# A minibinder for a bacterial methyltransferase domain

The target was a bacterial protein containing a methylated-DNA-[protein]-cysteine S-methyltransferase DNA binding domain.

Target sequence: MDFSNGESGKGIFETILDVVRSIPCGHVATYGQIAEKVGTPNARLVGYALSGVNSRYDDVPWHRVINRLGKISVRPSGGMYLQKELLISEGIRFDSEGRVDLEKYGWCVSL

Starting binder sequence: QPLTDLEREVFREMAERMGPAGAPALELVLPSRTIAELRERLREARRQSSNPRPFQIFLNALAFAENQ

Backbone model:
């Protein structure tokens, strides 16, 4: 996937969403992992893109992206509670500190 | 914190997904050189606008990304 291909019309936003669409049900990825797959060191960029996704894009599993501590990030919209419910419904378990075991549930593929 | 070309592209795509209502927020990205400049422009526009939603969406994105 080539995010630098501006002439073909597919930009970095759609590239990020396509990578997120690839996260399998029952697995999670971190913002940093998504950034790596799209070729940027800037995990903030992934955060921006996923903040722009609304309910009309039901095919993007934004809920499967979590922070590097294995925790759900606070969202100004309050969507963190829905995110937790969605992950639980996919079989993901949170420990007593609200963390997901990234070794067990992580979508970790070598780049 | 300079506003990078990739961040500008993401904000452009976010505005496009809002339809014509997103254009005023996108117009604030173009003159901004830093994230701080963009945030301040968005806050002022939100305060002055009869339709603050596009500016609030961008402000929410900036706030969310800073907490990662």
């Amino acid at each position: 996937m080539d995010f630098s291909n501006g002439e073909s019309g597919k930009g970095i936003f759609e590239t990020i969403l396509d990578v997120v669409r690839s996260i399998p049900c029952g697995h999670v990825a971190t913002y940093g992992q998504i950034a790596e797959k799209v070729g940027t060191p800037n995990a903030r960029l992934v955060g921006y893109a996923l903040s722009g996704v609304n309910s009309r894009y039901d095919d993007v599993p934004w809920h499967r992206v979590i922070n590097r501590l294995g925790k759900i990030s606070v969202r100004p919209s309050g969507g963190m509670y829905l995110q937790k419910e969605l992950l639980i419904s996919e079989g993901i378990r949170f420990d007593s500190e609200g963390r997901v075991d990234l070794e067990k549930y992580g979508w970790c593929v070598s780049l | 914190q300079p506003l990078t070309d990739l961040e500008r592209e993401v904000f452009r795509e976010m505005a496009e997904r809002m339809g014509p209502a997103g254009a005023p927020a996108l117009e604030l990205v173009l003159p901004s050189r830093t994230i701080a400049e963009l945030r301040e422009r968005l806050r002022e526009a939100r305060r002055q606008s009869s339709n603050p939603r596009p500016f609030q969406i961008f402000l929410n994105a900036l706030a969310f990304a800073e907490n990662q």

The structures and binding effects described here may be plausible, but all were computed and none was measured.

## Helix 4 and the C-terminus

When L62->Y was introduced into helix 4 of the starting binder, the first template, predicted binding was essentially unchanged. Leucine had rested against the target's Y48, and tyrosine did the same. The larger ring found no new partner, and the substitution was not kept.

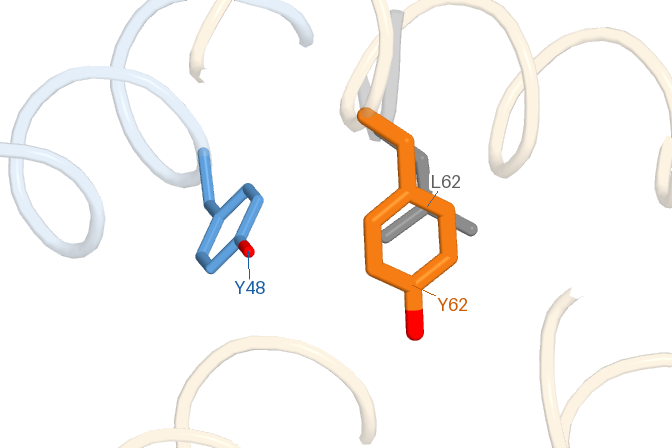
L62->Y beside the target's Y48, with the old side chain in gray, the new one in orange and target residues in blue. These views use one predicted model apiece and draw its polar contacts as dashes; some don't hold up in repeat predictions, and the text doesn't count them.

The Q68->S candidate, altered at the binder's last residue, maintained its predicted affinity. Serine still touched the target's Y31 but lacked glutamine's hydrogen bond to the target's S73, suggesting that this exposed bond was worth little. The template kept Q68.

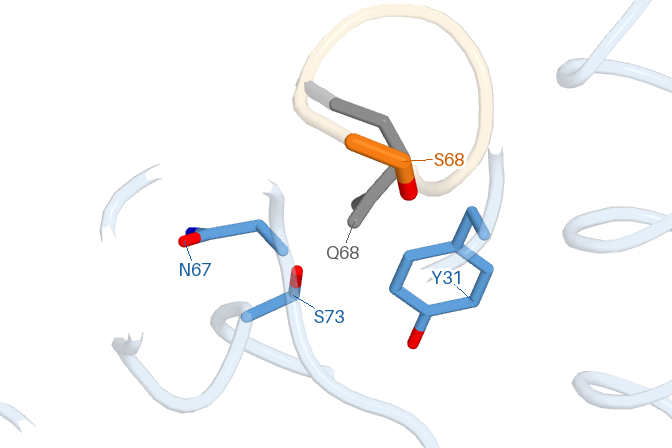
Q68->S with the target's Y31, N67 and S73.

## The contact faces of helices 1 and 4

In the model, V10->L in helix 1 appeared to make the binder far better at binding. Valine had touched the target's L45, Y48 and A49; leucine kept all three and also reached I12 and F13. The longer side chain probably filled this hydrophobic patch more completely.

Nearby, the binder's E13 gained hydrogen bonds to the backbone of the target's I12 and F13, while the binder's E9 lost its bond to I12. This candidate became the template.

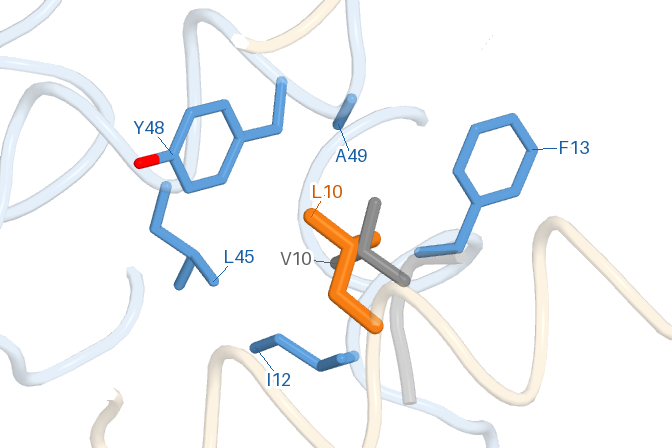
V10->L among the target's I12, F13, L45, Y48 and A49.

Introducing F64->I into helix 4 of the new template greatly weakened predicted binding. Phenylalanine had spanned the target's Y31, G47, S51, V74, R75 and P76. Isoleucine, though also hydrophobic, is shorter and branched, and it lost V74 and P76. Reach and shape seemed to matter here, and F64 stayed.

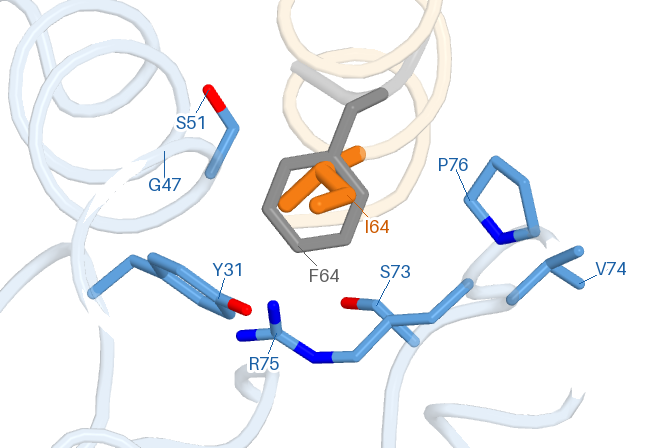
F64->I with the target's Y31, G47, S51 and S73 through P76.

The E13->M candidate's computed affinity fell sharply. Methionine preserved this helix 1 position's packing against the target's G11 and F13, but not the hydrogen bonds to the backbone of I12 and F13. Backbone NH groups at the start of a helix lack their usual partners, and a carboxylate suits them well, which probably explained the cost. E13 was retained.

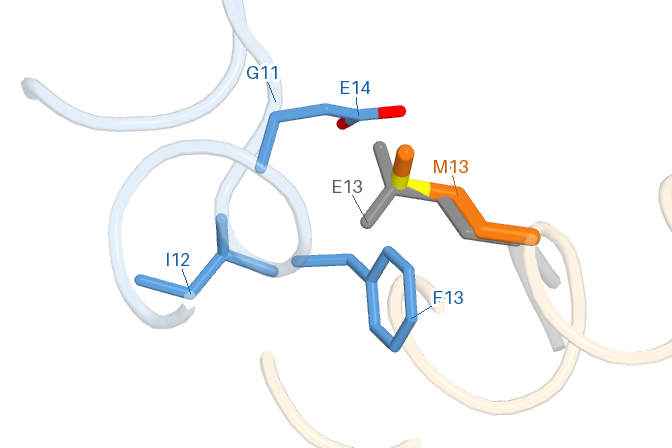
E13->M beside the target's G11, I12, F13 and E14.

N60->D, in helix 4, left the modelled binder no better or worse at binding. Asparagine and aspartate are close in shape, and both lay against the target's P76. The added charge formed no new interaction, and the template was unchanged.

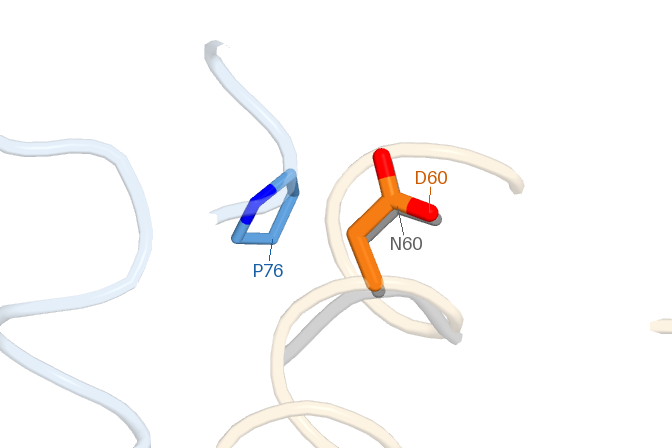
N60->D next to the target's P76.

With F64->W in the template, binding was predicted to be much weaker. Tryptophan hydrogen-bonded to the target's Y31 and reached L50, but gave up V74 and P76, and the binder's N60 also lost P76. The bulkier ring apparently sat differently, and its new contacts did not repay the loss. The candidate was dropped.

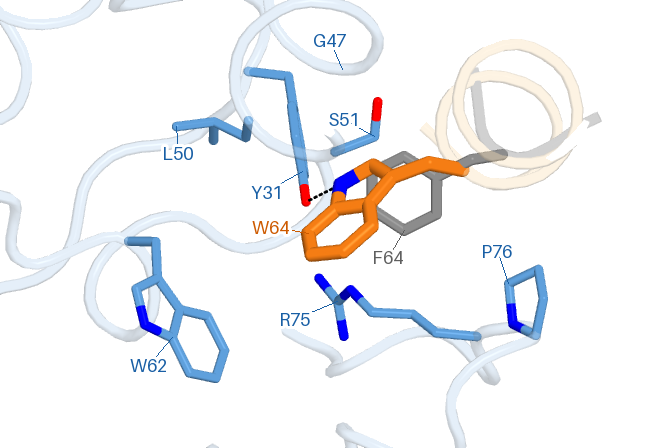
F64->W with the target's Y31, G47, L50, S51, W62, R75 and P76.

## Near the two ends of the chain

The Q68->A candidate's predicted affinity held steady. Alanine kept contact with the target's Y31, while the hydrogen bond to its S73 and a backbone bond to its R68 disappeared. As with serine, the polar contacts looked dispensable. Alanine was not adopted.

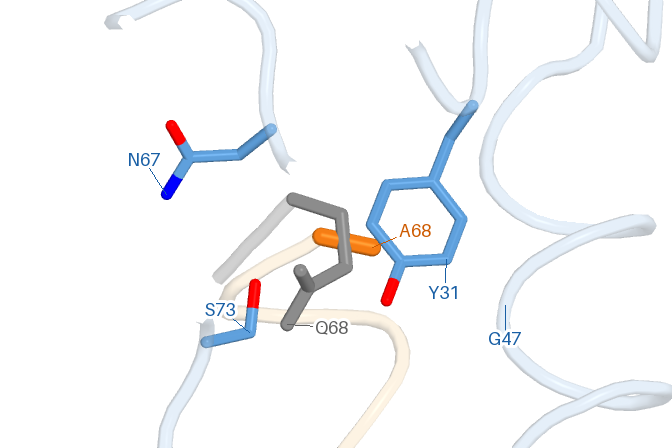
Q68->A with the target's Y31, G47, N67 and S73.

In the model, Q68->L appeared to leave the binder better at binding. Leucine gave up the same hydrogen bonds as alanine, but packed against the target's G47 as well as Y31. Glycine leaves an open spot on a helix surface, and leucine probably covered it in a way the small residues could not. This candidate became the template, now carrying L10 and L68.

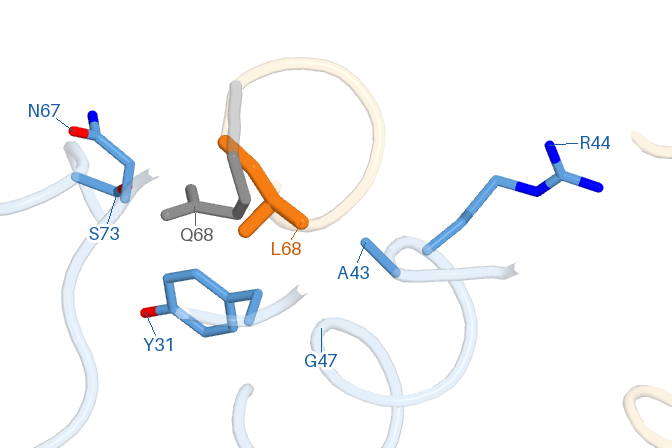
Q68->L with the target's Y31, A43, R44, G47, N67 and S73.

When L6->E was introduced near the start of helix 1, predicted binding hardly moved. Glutamate kept leucine's contact with the target's L45 and exchanged the one with I12 for a hydrogen bond to T40. At this edge of the hydrophobic patch, the trade seemed about even. L6 remained.

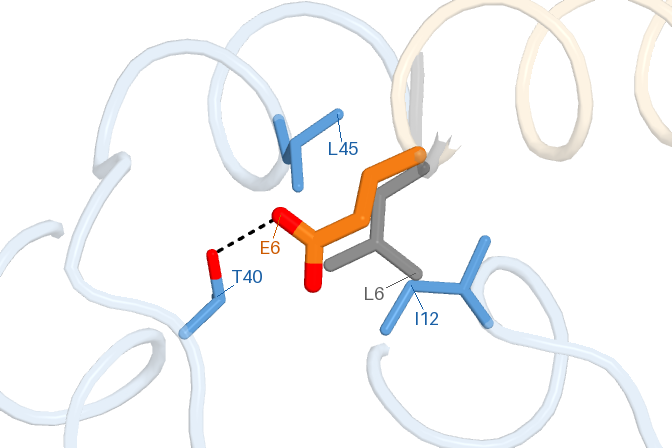
L6->E with the target's I12, T40 and L45.

The A65->M candidate's predicted affinity dropped steeply. Alanine, in helix 4, had nestled against the target's R44, G47 and Y48. With methionine, the binder could not be placed reliably on the target, so there were no new contacts to interpret. Most likely the site lacked room for a long side chain, and A65 was kept.

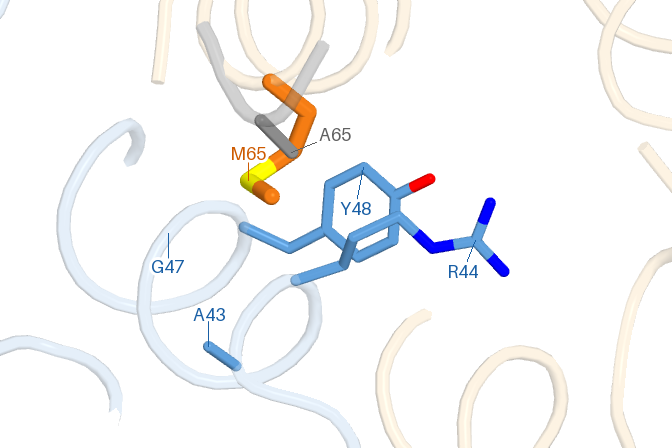
A65->M with the target's A43, R44, G47 and Y48.

P2->R, in the N-terminal loop, appeared neither to help nor to harm modelled binding. Neither proline nor arginine made lasting contact with the target, and the substitution was set aside.

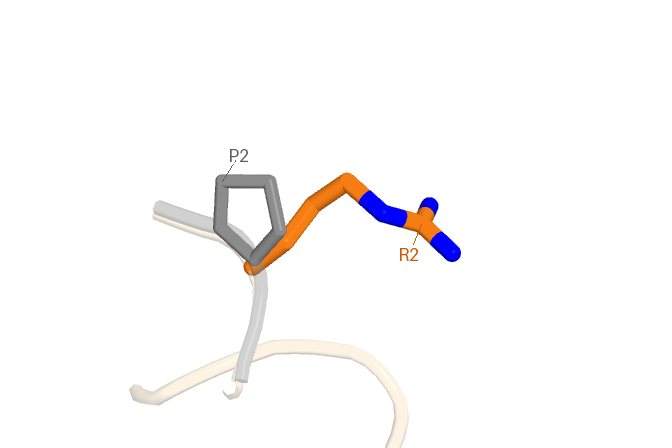
P2->R, with no target residue near enough to be drawn.

## Along the binder's helices

When F64->I was introduced again, this time alongside L68, predicted binding was greatly weakened. Isoleucine held the target's Y31, G47, S51, S73 and R75, but once more missed V74 and P76. The neighboring leucine evidently could not compensate, and the template kept phenylalanine.

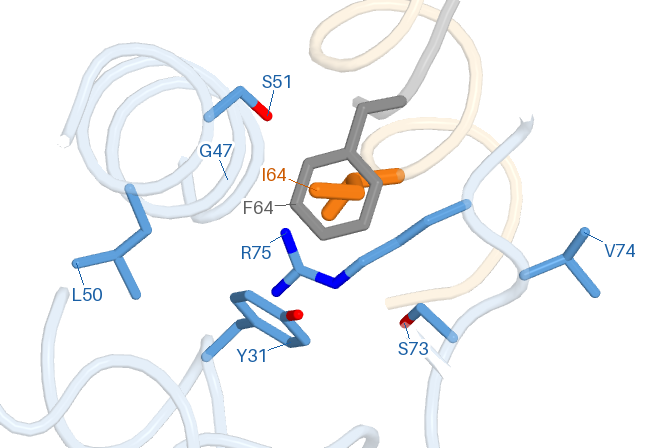
F64->I with the target's Y31, G47, L50, S51, S73, V74 and R75.

The E7->L candidate's computed affinity decreased greatly. In helix 1, glutamate had formed a hydrogen bond with the target's N42 and a salt bridge with its R44, while packing against L45 and Y48. Leucine kept only Y48. Losing both polar partners and some packing probably accounted for the drop, and E7 stayed.

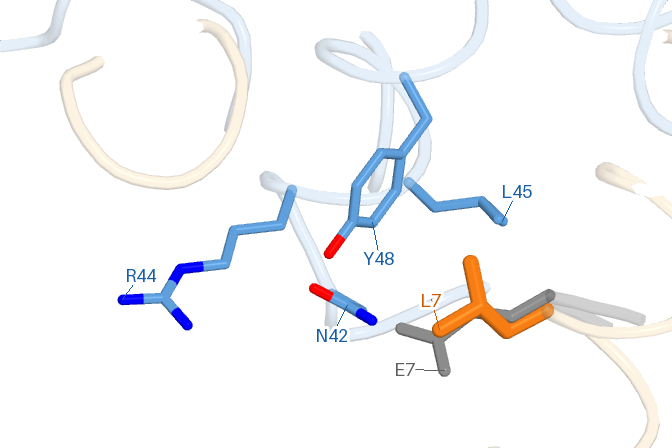
E7->L with the target's N42, R44, L45 and Y48.

In the model, F64->E appeared to leave the binder far worse at binding. Glutamate made a salt bridge with the target's R75 and a hydrogen bond to Y31, but no longer packed against S73, V74 or P76. The binder's A65 and L68 also lost the target's G47.

Every replacement for F64 had given up V74 and P76, suggesting that the phenyl ring's fit counted for more than added polar bonds. This candidate was discarded too.

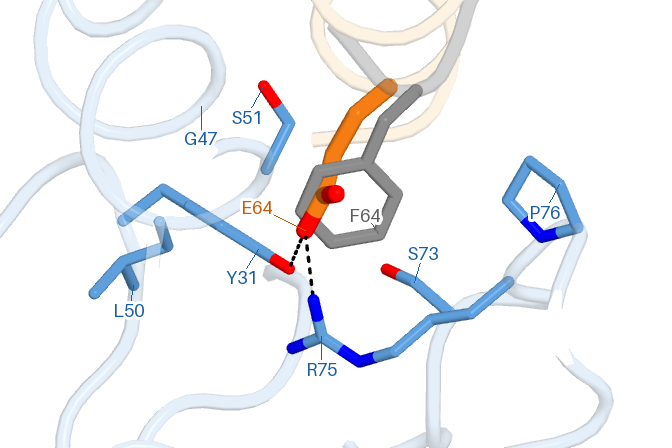
F64->E with the target's Y31, G47, L50, S51, S73, R75 and P76.

Placing A61->G in helix 4 weakened predicted binding. Alanine's methyl group had pressed on the target's Y48, whereas glycine only grazed Y48 and S51, and the binder's A65 and L68 lost contact with the target's G47. Reduced packing, perhaps with a more flexible helix, was the likely cause. A61 was retained.

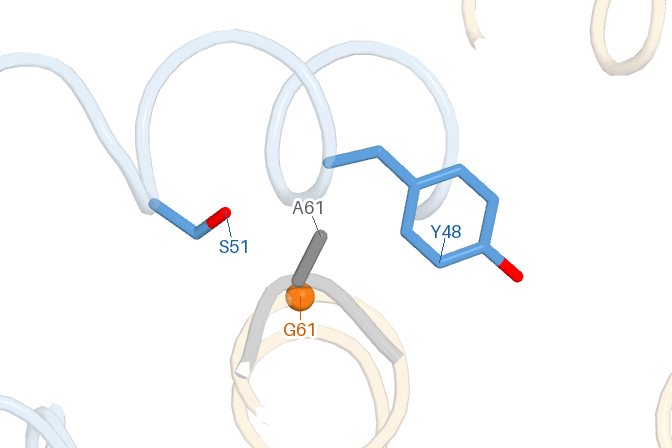
A61->G beside the target's Y48 and S51.

The E40->R candidate's predicted affinity was maintained. This helix 3 position had no persistent target contact with either charge. Elsewhere, the binder's R17 gained hydrogen bonds to the target's R56 and Y57, without evident benefit, and the template stood.

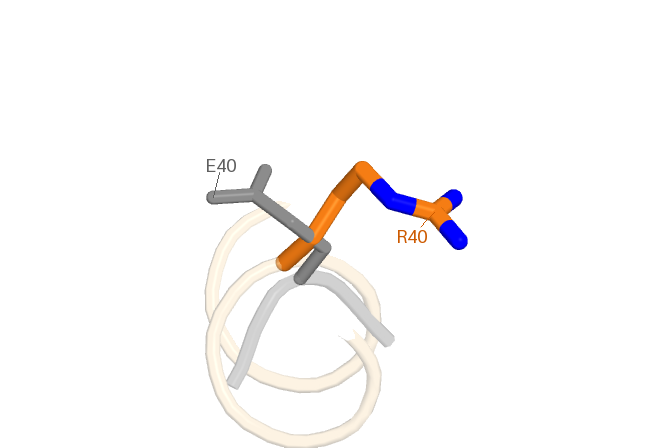
E40->R, with no target residue close enough to show.

## The interface as a whole

The best design carried V10->L and Q68->L. It was predicted to bind far better than the starting binder, with a confidently modelled interface.

Final binder sequence: QPLTDLERELFREMAERMGPAGAPALELVLPSRTIAELRERLREARRQSSNPRPFQIFLNALAFAENL

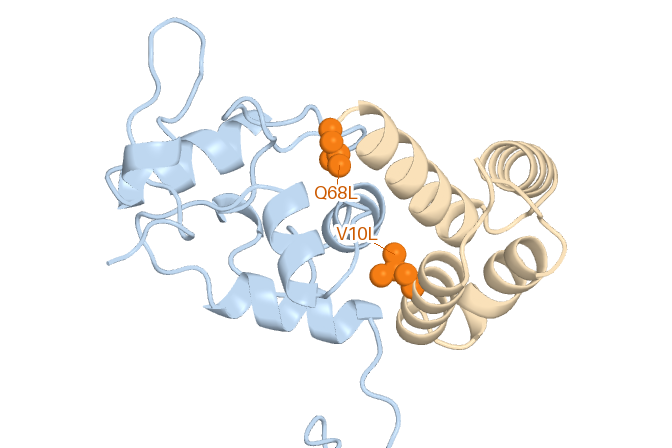
The final complex, with the target in pale blue, the binder in pale orange and the side chains that differ from the start as orange spheres.

On helix 1, the predictions favored leucine at position 10, long enough to cover the target's hydrophobic patch from I12 and F13 to L45, Y48 and A49. They favored glutamate on either side: E7 for the target's N42 and R44, and E13 for the backbone of its I12 and F13. Hydrophobic replacements for either glutamate were predicted to be costly.

On helix 4, they favored phenylalanine at position 64, stretching from the target's Y31 to its V74 and P76, and alanine at positions 61 and 65, close against its Y48. They disfavored branched, bulkier or charged replacements at 64, glycine at 61 and a long side chain at 65. At the C-terminus, leucine against the target's Y31 and G47 was preferred to polar or small residues. Binder positions 2, 6, 40, 60 and 62 each tolerated the one substitution tried, with no predicted gain.